# Designing a minibinder against a LuxR-type helix-turn-helix protein

The target, an HTH luxR-type domain-containing protein from Actinomycetota: MSRADEDPELTREDIVLLQAMSTDDTLEAIARRLDTSVRTLRRRSRSLHDRIGVSGRVEAAVWAACRGLVSR

The starting binder, a 90-residue helical design: SLSKSEAYRDLLSFVQNNIEVEAMPYIKELFRLIREGGSEEEFRSVVEEFVRRFGKDKASRLALFLSYHAGEDSESGKIMRRLYEEVAAQ

Structure prediction before any mutation:
């Protein structure tokens, strides 16, 4: 259940994407695991980063880690 | 690729286990300053406030990582490395 200070706009799919991108895996490996293309992965990542207010994969991963979203 | 992948995973684990969500605005500001080429005074102001709120150990770990992320030869990377050294020496 979301806390009151969390953005409700994050869908389950957004969280799955964020977690996958918060690894050190290549984009090709992530795209394969998620059954999508690298092009689609990049487009969805850019959209997600814009919505949470971060620039780039590293900042997004730190943002996710601060909120406890990174898989252990 | 993430050629520094071990350091990266170590940072994310450290952040998830030790860094409060309230620190994220300061972290975002440091990322912004790296992206935009902020002055040493701008970086110093954020790092000093981070130390006051969250402690020097957390600040030094973040500063060290960001010095690498910004690029060791970049102006922002050199600034972050100096701030890391100053915080670590306290």
């Amino acid at each position: 259940m979301s806390r009151a200070d969390e953005d409700p706009e994050l869908t389950r799919e957004d969280i799955v994407l964020l977690q996958a991108m918060s690894t050190d895996d290549t984009l090709e490996a992530i795209a394969r695991r998620l059954d999508t293309s690298v092009r689609t992965l990049r487009r969805r990542s850019r959209s997600l980063h814009d919505r949470i207010g971060v620039s780039g994969r590293v900042e997004a991963a730190v943002w996710a880690a601060c909120r406890g979203l990174v898989s252990r | 690729s993430l050629s520094k992948s071990e350091a990266y995973r170590d940072l994310l684990s450290f952040v998830q286990n030790n860094i409060e969500v309230e620190a994220m605005p300061y972290i975002k500001e440091l990322f912004r300053l790296i992206r935009e080429g902020g002055s040493e005074e701008e970086f110093r102001s954020v790092v000093e406030e981070f130390v006051r709120r969250f402690g020097k150990d957390k600040a030094s770990r973040l500063a060290l990582f960001l010095s690498y992320h910004a690029g060791e030869d970049s102006e922002s990377g050199k600034i972050m490395r100096r701030l890391y050294e100053e915080v670590a020496a306290q």

The site centres on a target helix bearing V58, E59, A61, V62, W63, A65, C66 and R67. Around it lie target loops carrying S22 to D24, G53 to S55, and G68 to V70. Every structure and binding outcome described here comes from computation rather than measurement. Each mutant is made from the running best, initially the starting binder, and is compared with it.

## The edges of the site

Binder R35, in helix 2, forms a salt bridge with target E59 and a hydrogen bond with target S55. What is the expected effect of R35->E?

Prediction: It should greatly diminish binding. The binder can no longer be placed reliably, probably because glutamate turns an attraction to target E59 into a repulsion.

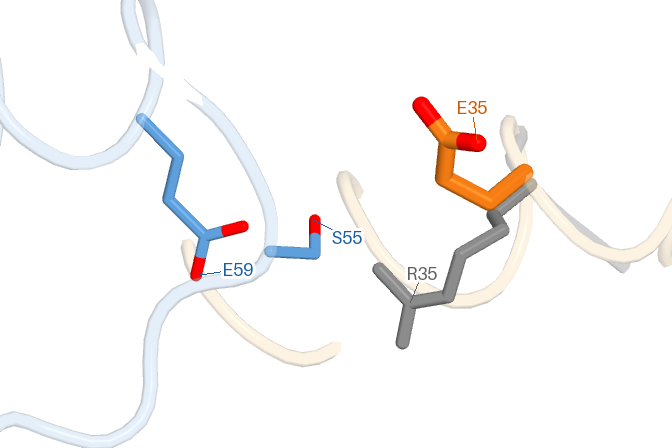
R35->E beside target S55 and E59, with the old side chain gray, the new one orange and target residues blue. The close-ups each come from a single predicted structure, whose polar contacts are dashed; the discussion ignores those that don't recur across predictions.

In the binder's loops, L2 has no steady target contact and E20 grazes target C66. What is the verdict on L2->I with E20->Y?

Prediction: Unfavourable; binding goes down. Neither new residue adds a contact. Binder Y8 gains target D24, while binder K28 loses its hydrogen bond to the backbone of target I52, but these indirect shifts offer no clear explanation.

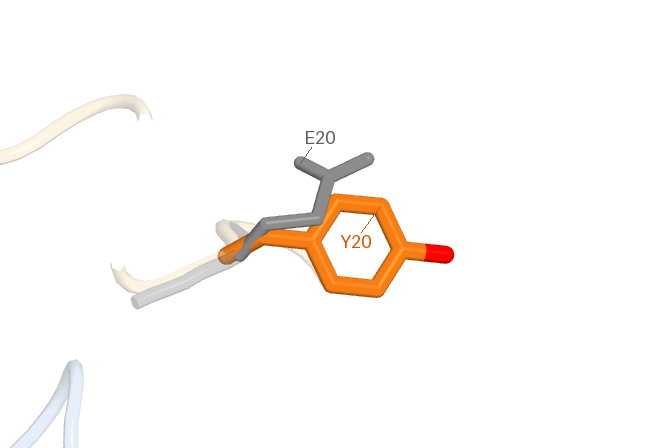
E20->Y, with no target residue near enough to draw.

Binder Q16 rests against target A65, G68 and V70 and hydrogen-bonds to the V70 backbone. Does Q16->R, together with E20->I near target C66, make a better binder?

Prediction: No, a much poorer one. The complex becomes uncertain. Arginine may fit badly against the target loop, though either replacement could be responsible.

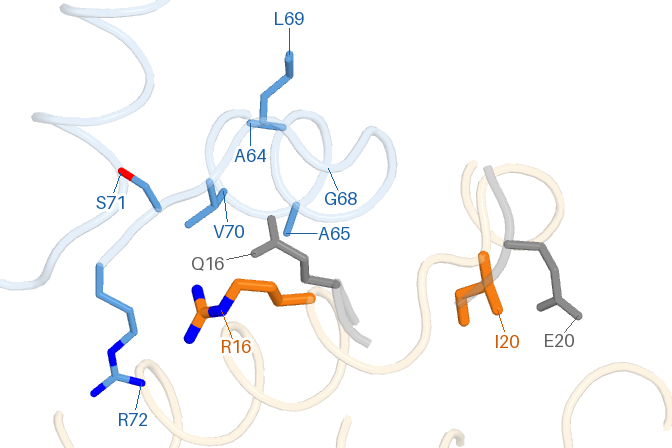
Q16->R and E20->I, with target residues including A65, G68 and V70.

## The central patch and binder helix 1

Binder F31 lies against target V58, E59 and V62, and binder F65 also meets V58. Is a mutant with F31->E and F65->E at least as good as the running best?

Prediction: No, it falls far short. No dependable binding arrangement emerges. The likely cost is placing negative charges, which prefer water, over nonpolar valines and near target E59.

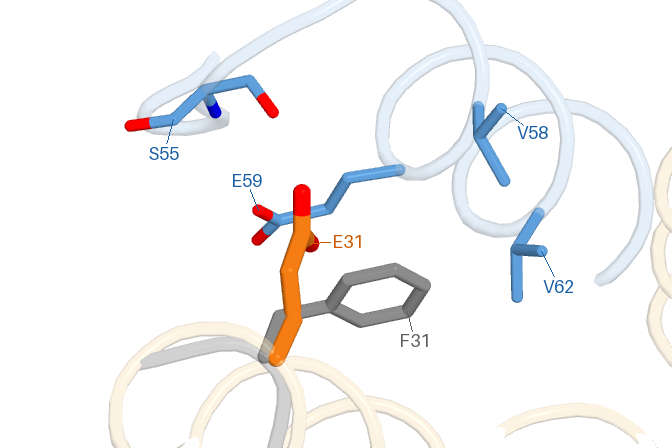
F31->E laid onto the earlier design's pose, with target S55, V58, E59 and V62.

Binder L12, in helix 1, sits against target A61 and V62. With L12->A, is binding tightened or loosened?

Prediction: Greatly loosened, by the look of it. The binder's position becomes doubtful. Alanine's lone methyl group probably leaves a gap where leucine covered nonpolar surface.

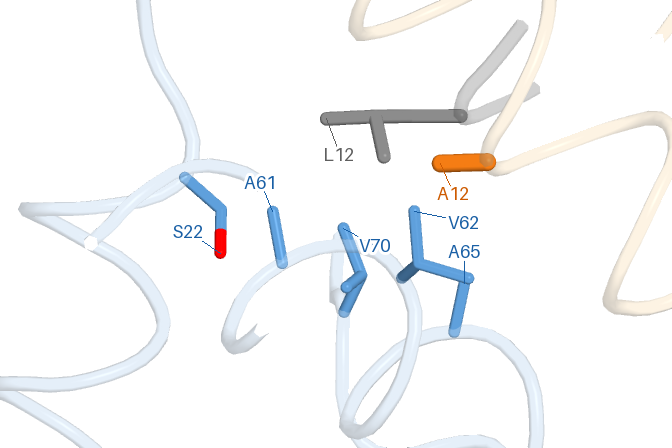
L12->A among target S22, A61, V62, A65 and V70.

On the same helix, binder R9 forms a salt bridge with target D24, and binder L11 just reaches target V62. Does R9->L with L11->A strengthen binding?

Prediction: No, binding gets much weaker. There is no well-defined complex. Leucine cannot keep the salt bridge and alanine offers less nonpolar bulk, so both may contribute.

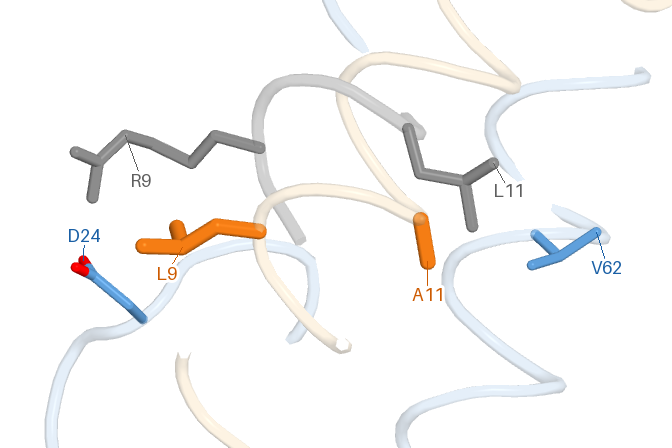
R9->L and L11->A, with target D24 and V62.

## The target loop around V70

Binder Q16 combines a hydrogen bond to the target V70 backbone with close contact to target A65, G68 and V70. What effect is expected from Q16->K?

Prediction: It should diminish binding. Lysine keeps the hydrogen bond but loses the close fit, and binder R9 sits less snugly against target D24. The bond alone seems insufficient.

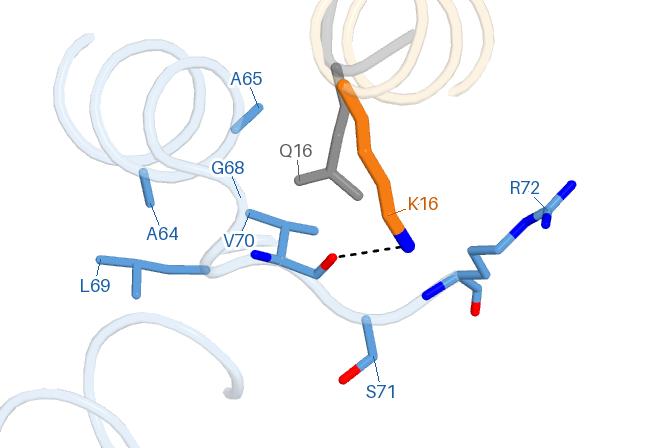
Q16->K beside target A64, A65 and G68 to R72.

How does Q16->S rate, at that same contact with target A65, G68 and V70?

Prediction: Unfavourably; binding goes down. Serine only brushes target A65 and V70 and is probably too short for the hydrogen bond. Binder K28 also loses its bond to target I52.

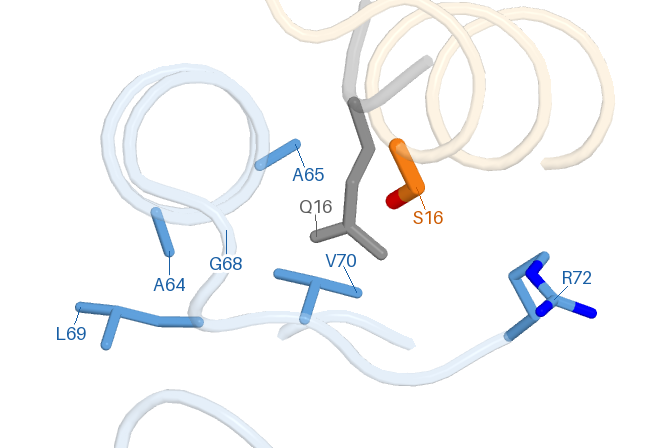
Q16->S, with target residues including A65, G68 and V70.

Does Q16->N, which offers this target loop the same amide on a side chain one carbon shorter, give a better binder?

Prediction: No, a far poorer one. Its placement on the target is uncertain. The series suggests that glutamine's reach and neutral amide matter together, though the contacts do not explain why asparagine costs more than serine.

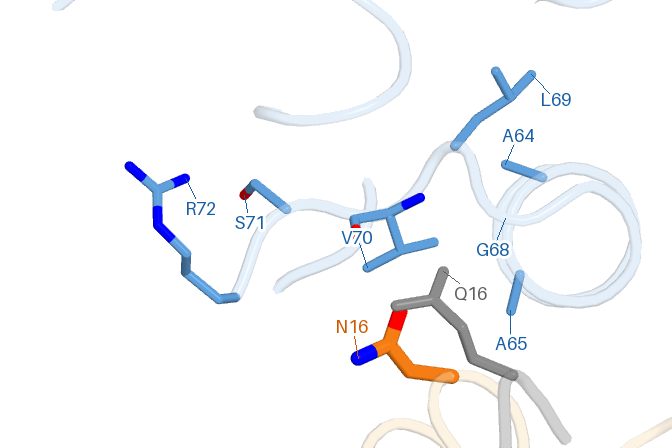
Q16->N beside target A64, A65 and G68 to R72.

## Around target C66 and V58

Binder V21, at the start of helix 2, leans on target R67. Does V21->P at least match the running best?

Prediction: Yes, and surpasses it, becoming the running best. Proline makes only faint contact with target C66, so contacts do not explain the gain. Its rigid ring is often well suited to a helix's first turn and may steady the binder.

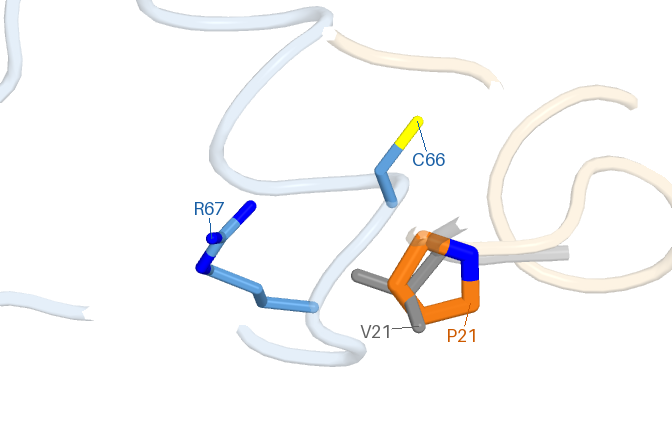
V21->P beside target C66 and R67.

In this design, binder loop residue I19 meets target C66, and binder H69, in helix 4, meets target V58. Does I19->S with H69->I tighten or loosen binding?

Prediction: It appears to loosen it greatly. The binder has no reliable placement. Serine may leave target C66 uncovered, but its effect cannot be separated from that of the isoleucine.

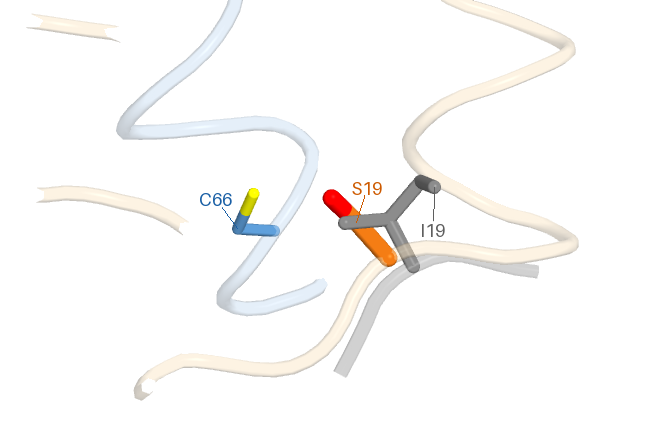
I19->S beside target C66.

Binder Y8 now only skims target S22 to D24, R57, V58 and A61, while binder E20 grazes target C66. Does Y8->F with E20->P strengthen binding?

Prediction: Yes, it strengthens binding, and both replacements are kept. Binder F8 settles against target T23, V58 and A61, binder L12 gains target S22, and binder P20 remains marginal to the interface. Losing the hydroxyl may let the ring seat more closely, while proline may stiffen the loop.

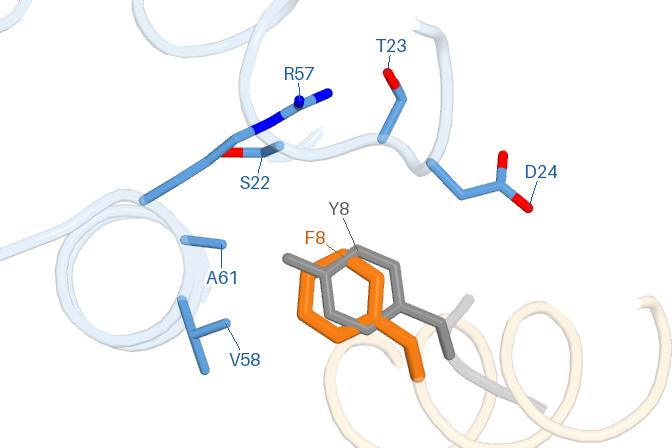
Y8->F among target S22, T23, D24, R57, V58 and A61.

## Along the target helix from V58 to R67

Binder F31 covers target V58, E59 and V62. What should F31->N do to binding?

Prediction: It should diminish it sharply. Asparagine hydrogen-bonds to target E59 and the S55 backbone but gives up the ring's contacts, and other helix 2 contacts shift. The new polar bonds apparently cannot repay the lost nonpolar cover.

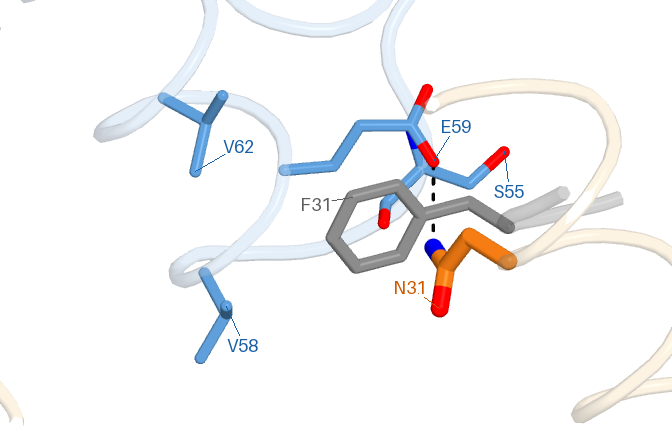
F31->N with target S55, V58, E59 and V62.

Binder F8 contacts target T23, V58 and A61, and binder M24 lies across target V62, W63 and C66. What is the verdict on F8->Q with M24->R?

Prediction: Very unfavourable; binding drops steeply. Glutamine hardly reaches target S22 and A61. Arginine hydrogen-bonds to the target C66 backbone, but leaves V62 and W63 and lies against target R67. Lost nonpolar contact and repulsion between the arginines are both plausible causes.

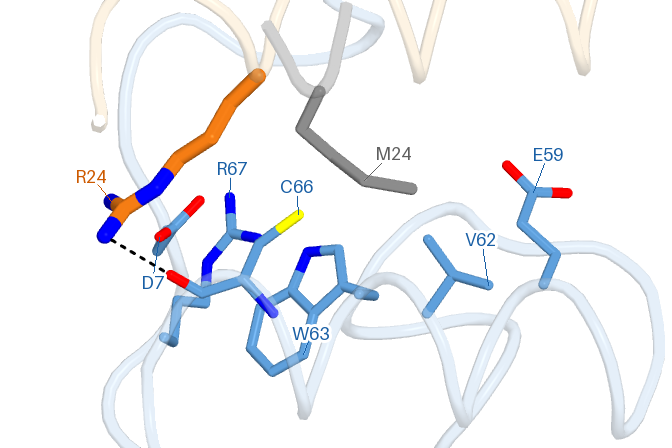
M24->R, with target residues including V62, W63, C66 and R67.

Binder L11 just reaches target V62, and binder V15 rests on target A65 and C66. Is the mutant with L11->F and V15->A a better binder?

Prediction: Yes, it is better, and becomes the running best. Binder F11 and F65 now both press against target V62, and binder P21 gains target R67. Binder A15 keeps only light contact, and a few contacts elsewhere are lost. Fuller cover of V62 may outweigh those losses, with alanine perhaps making room for the ring.

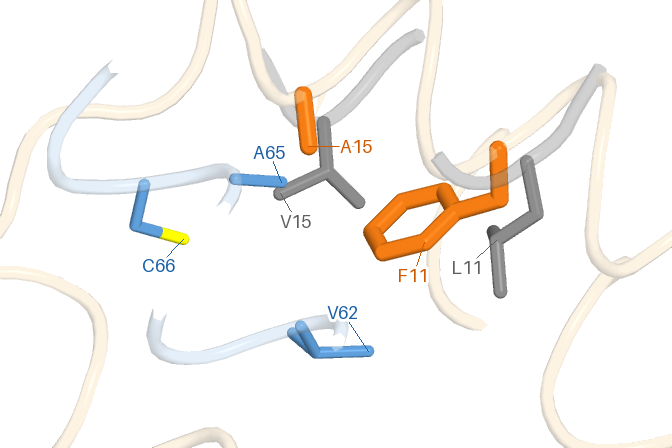
L11->F and V15->A, with target V62, A65 and C66.

Binder I27 contacts target V62, and binder F65 now spans target V58 and V62. Does I27->L with F65->E hold level with the running best?

Prediction: No, it falls short. Leucine only skims target V62 and C66, glutamate has no steady contact, and binder Q16 loses its hold on target G68 and V70. Thinner cover of the valines is a likely cause.

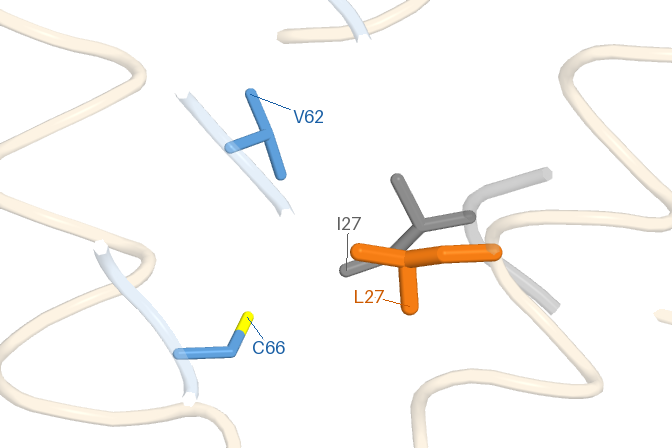
I27->L beside target V62 and C66.

With F31->M, replacing the binder ring that covers target V58, E59 and V62, is binding tighter or looser?

Prediction: Seemingly neither, so F31 stays. Methionine retains target V58 and E59, though not V62. A large nonpolar side chain appears adequate here even without a ring.

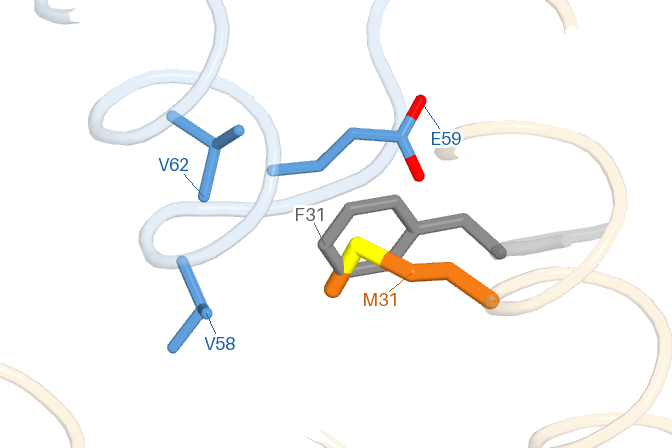
F31->M with target V58, E59 and V62.

Binder P21 sits against target C66 and R67, and binder F31 against target V58, E59 and V62. Does P21->F with F31->Y strengthen binding?

Prediction: No, binding gets weaker. Binder F21 adds target W63, but binder Y31 leaves both valines. Binder R35 loses its salt bridge to target E59 while gaining a hydrogen bond to target S55. The tyrosine hydroxyl may displace the ring, and losing proline may also matter.

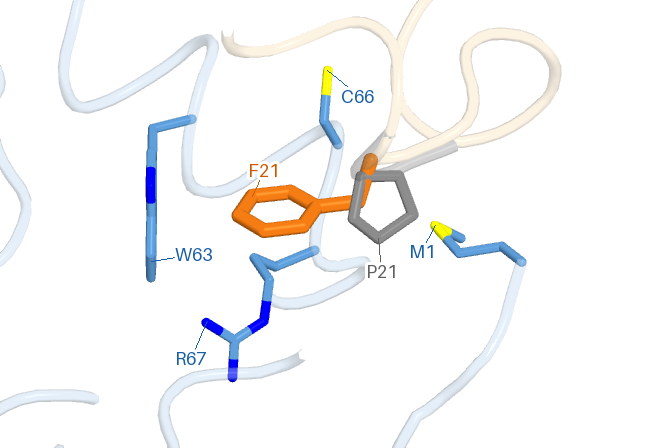
P21->F with target M1, W63, C66 and R67.

Binder A15, in helix 1, lightly brushes target A65 and C66. What is the expected effect of A15->P?

Prediction: It should greatly diminish binding. Proline makes no steady target contact, and binder S5, Q16 and P21 lose interactions with target D24, V70 and R67, respectively. Unlike position 21, this position lies late in a helix, where proline probably breaks backbone hydrogen bonding and distorts the binding face.

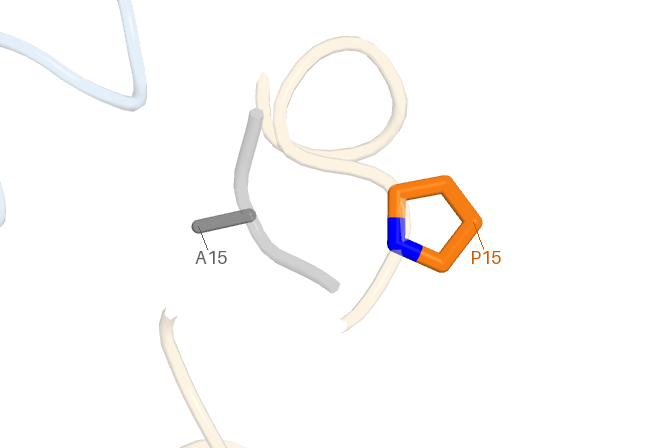
A15->P, with the old binder laid onto the new pose and no target residue near enough to draw.

## The whole interface

The best design overall carries Y8->F, L11->F, V15->A, E20->P and V21->P, and is predicted to bind far better than the starting binder, with a confidently modelled interface.

Its sequence: SLSKSEAFRDFLSFAQNNIPPEAMPYIKELFRLIREGGSEEEFRSVVEEFVRRFGKDKASRLALFLSYHAGEDSESGKIMRRLYEEVAAQ

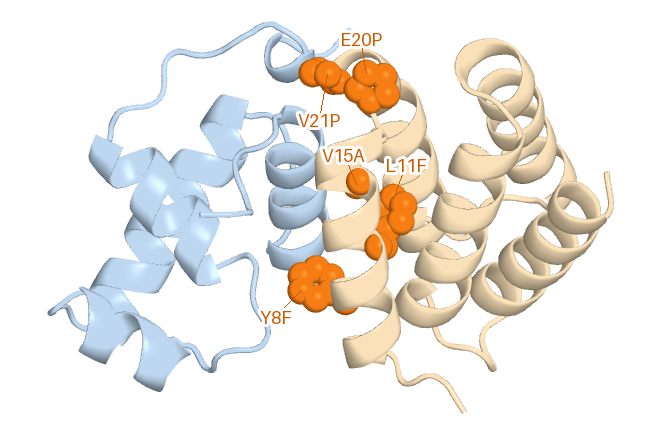
The final complex, with the target pale blue, the binder pale orange and side chains that differ from the start as orange spheres.

What does this target want from a binder?

The predictions favour broad nonpolar cover of target V58, A61 and V62, supplied by binder F8, F11, L12, M24, I27, F31 and F65. The clearest evidence is at binder position 12, where leucine far outperforms alanine, and position 31, where phenylalanine or methionine serves. The other positions were changed only in pairs, so their separate contributions are less certain.

Around that patch, the predictions favour binder R35 opposite target E59, glutamine at binder position 16 for the target V70 backbone, and probably binder R9 opposite target D24. Proline suits the start of binder helix 2 and is compatible with the preceding loop.

They argue against placing charged or small polar side chains over the valines, setting like charges beside target E59 or R67, shortening or charging binder Q16, and putting proline at position 15 within binder helix 1.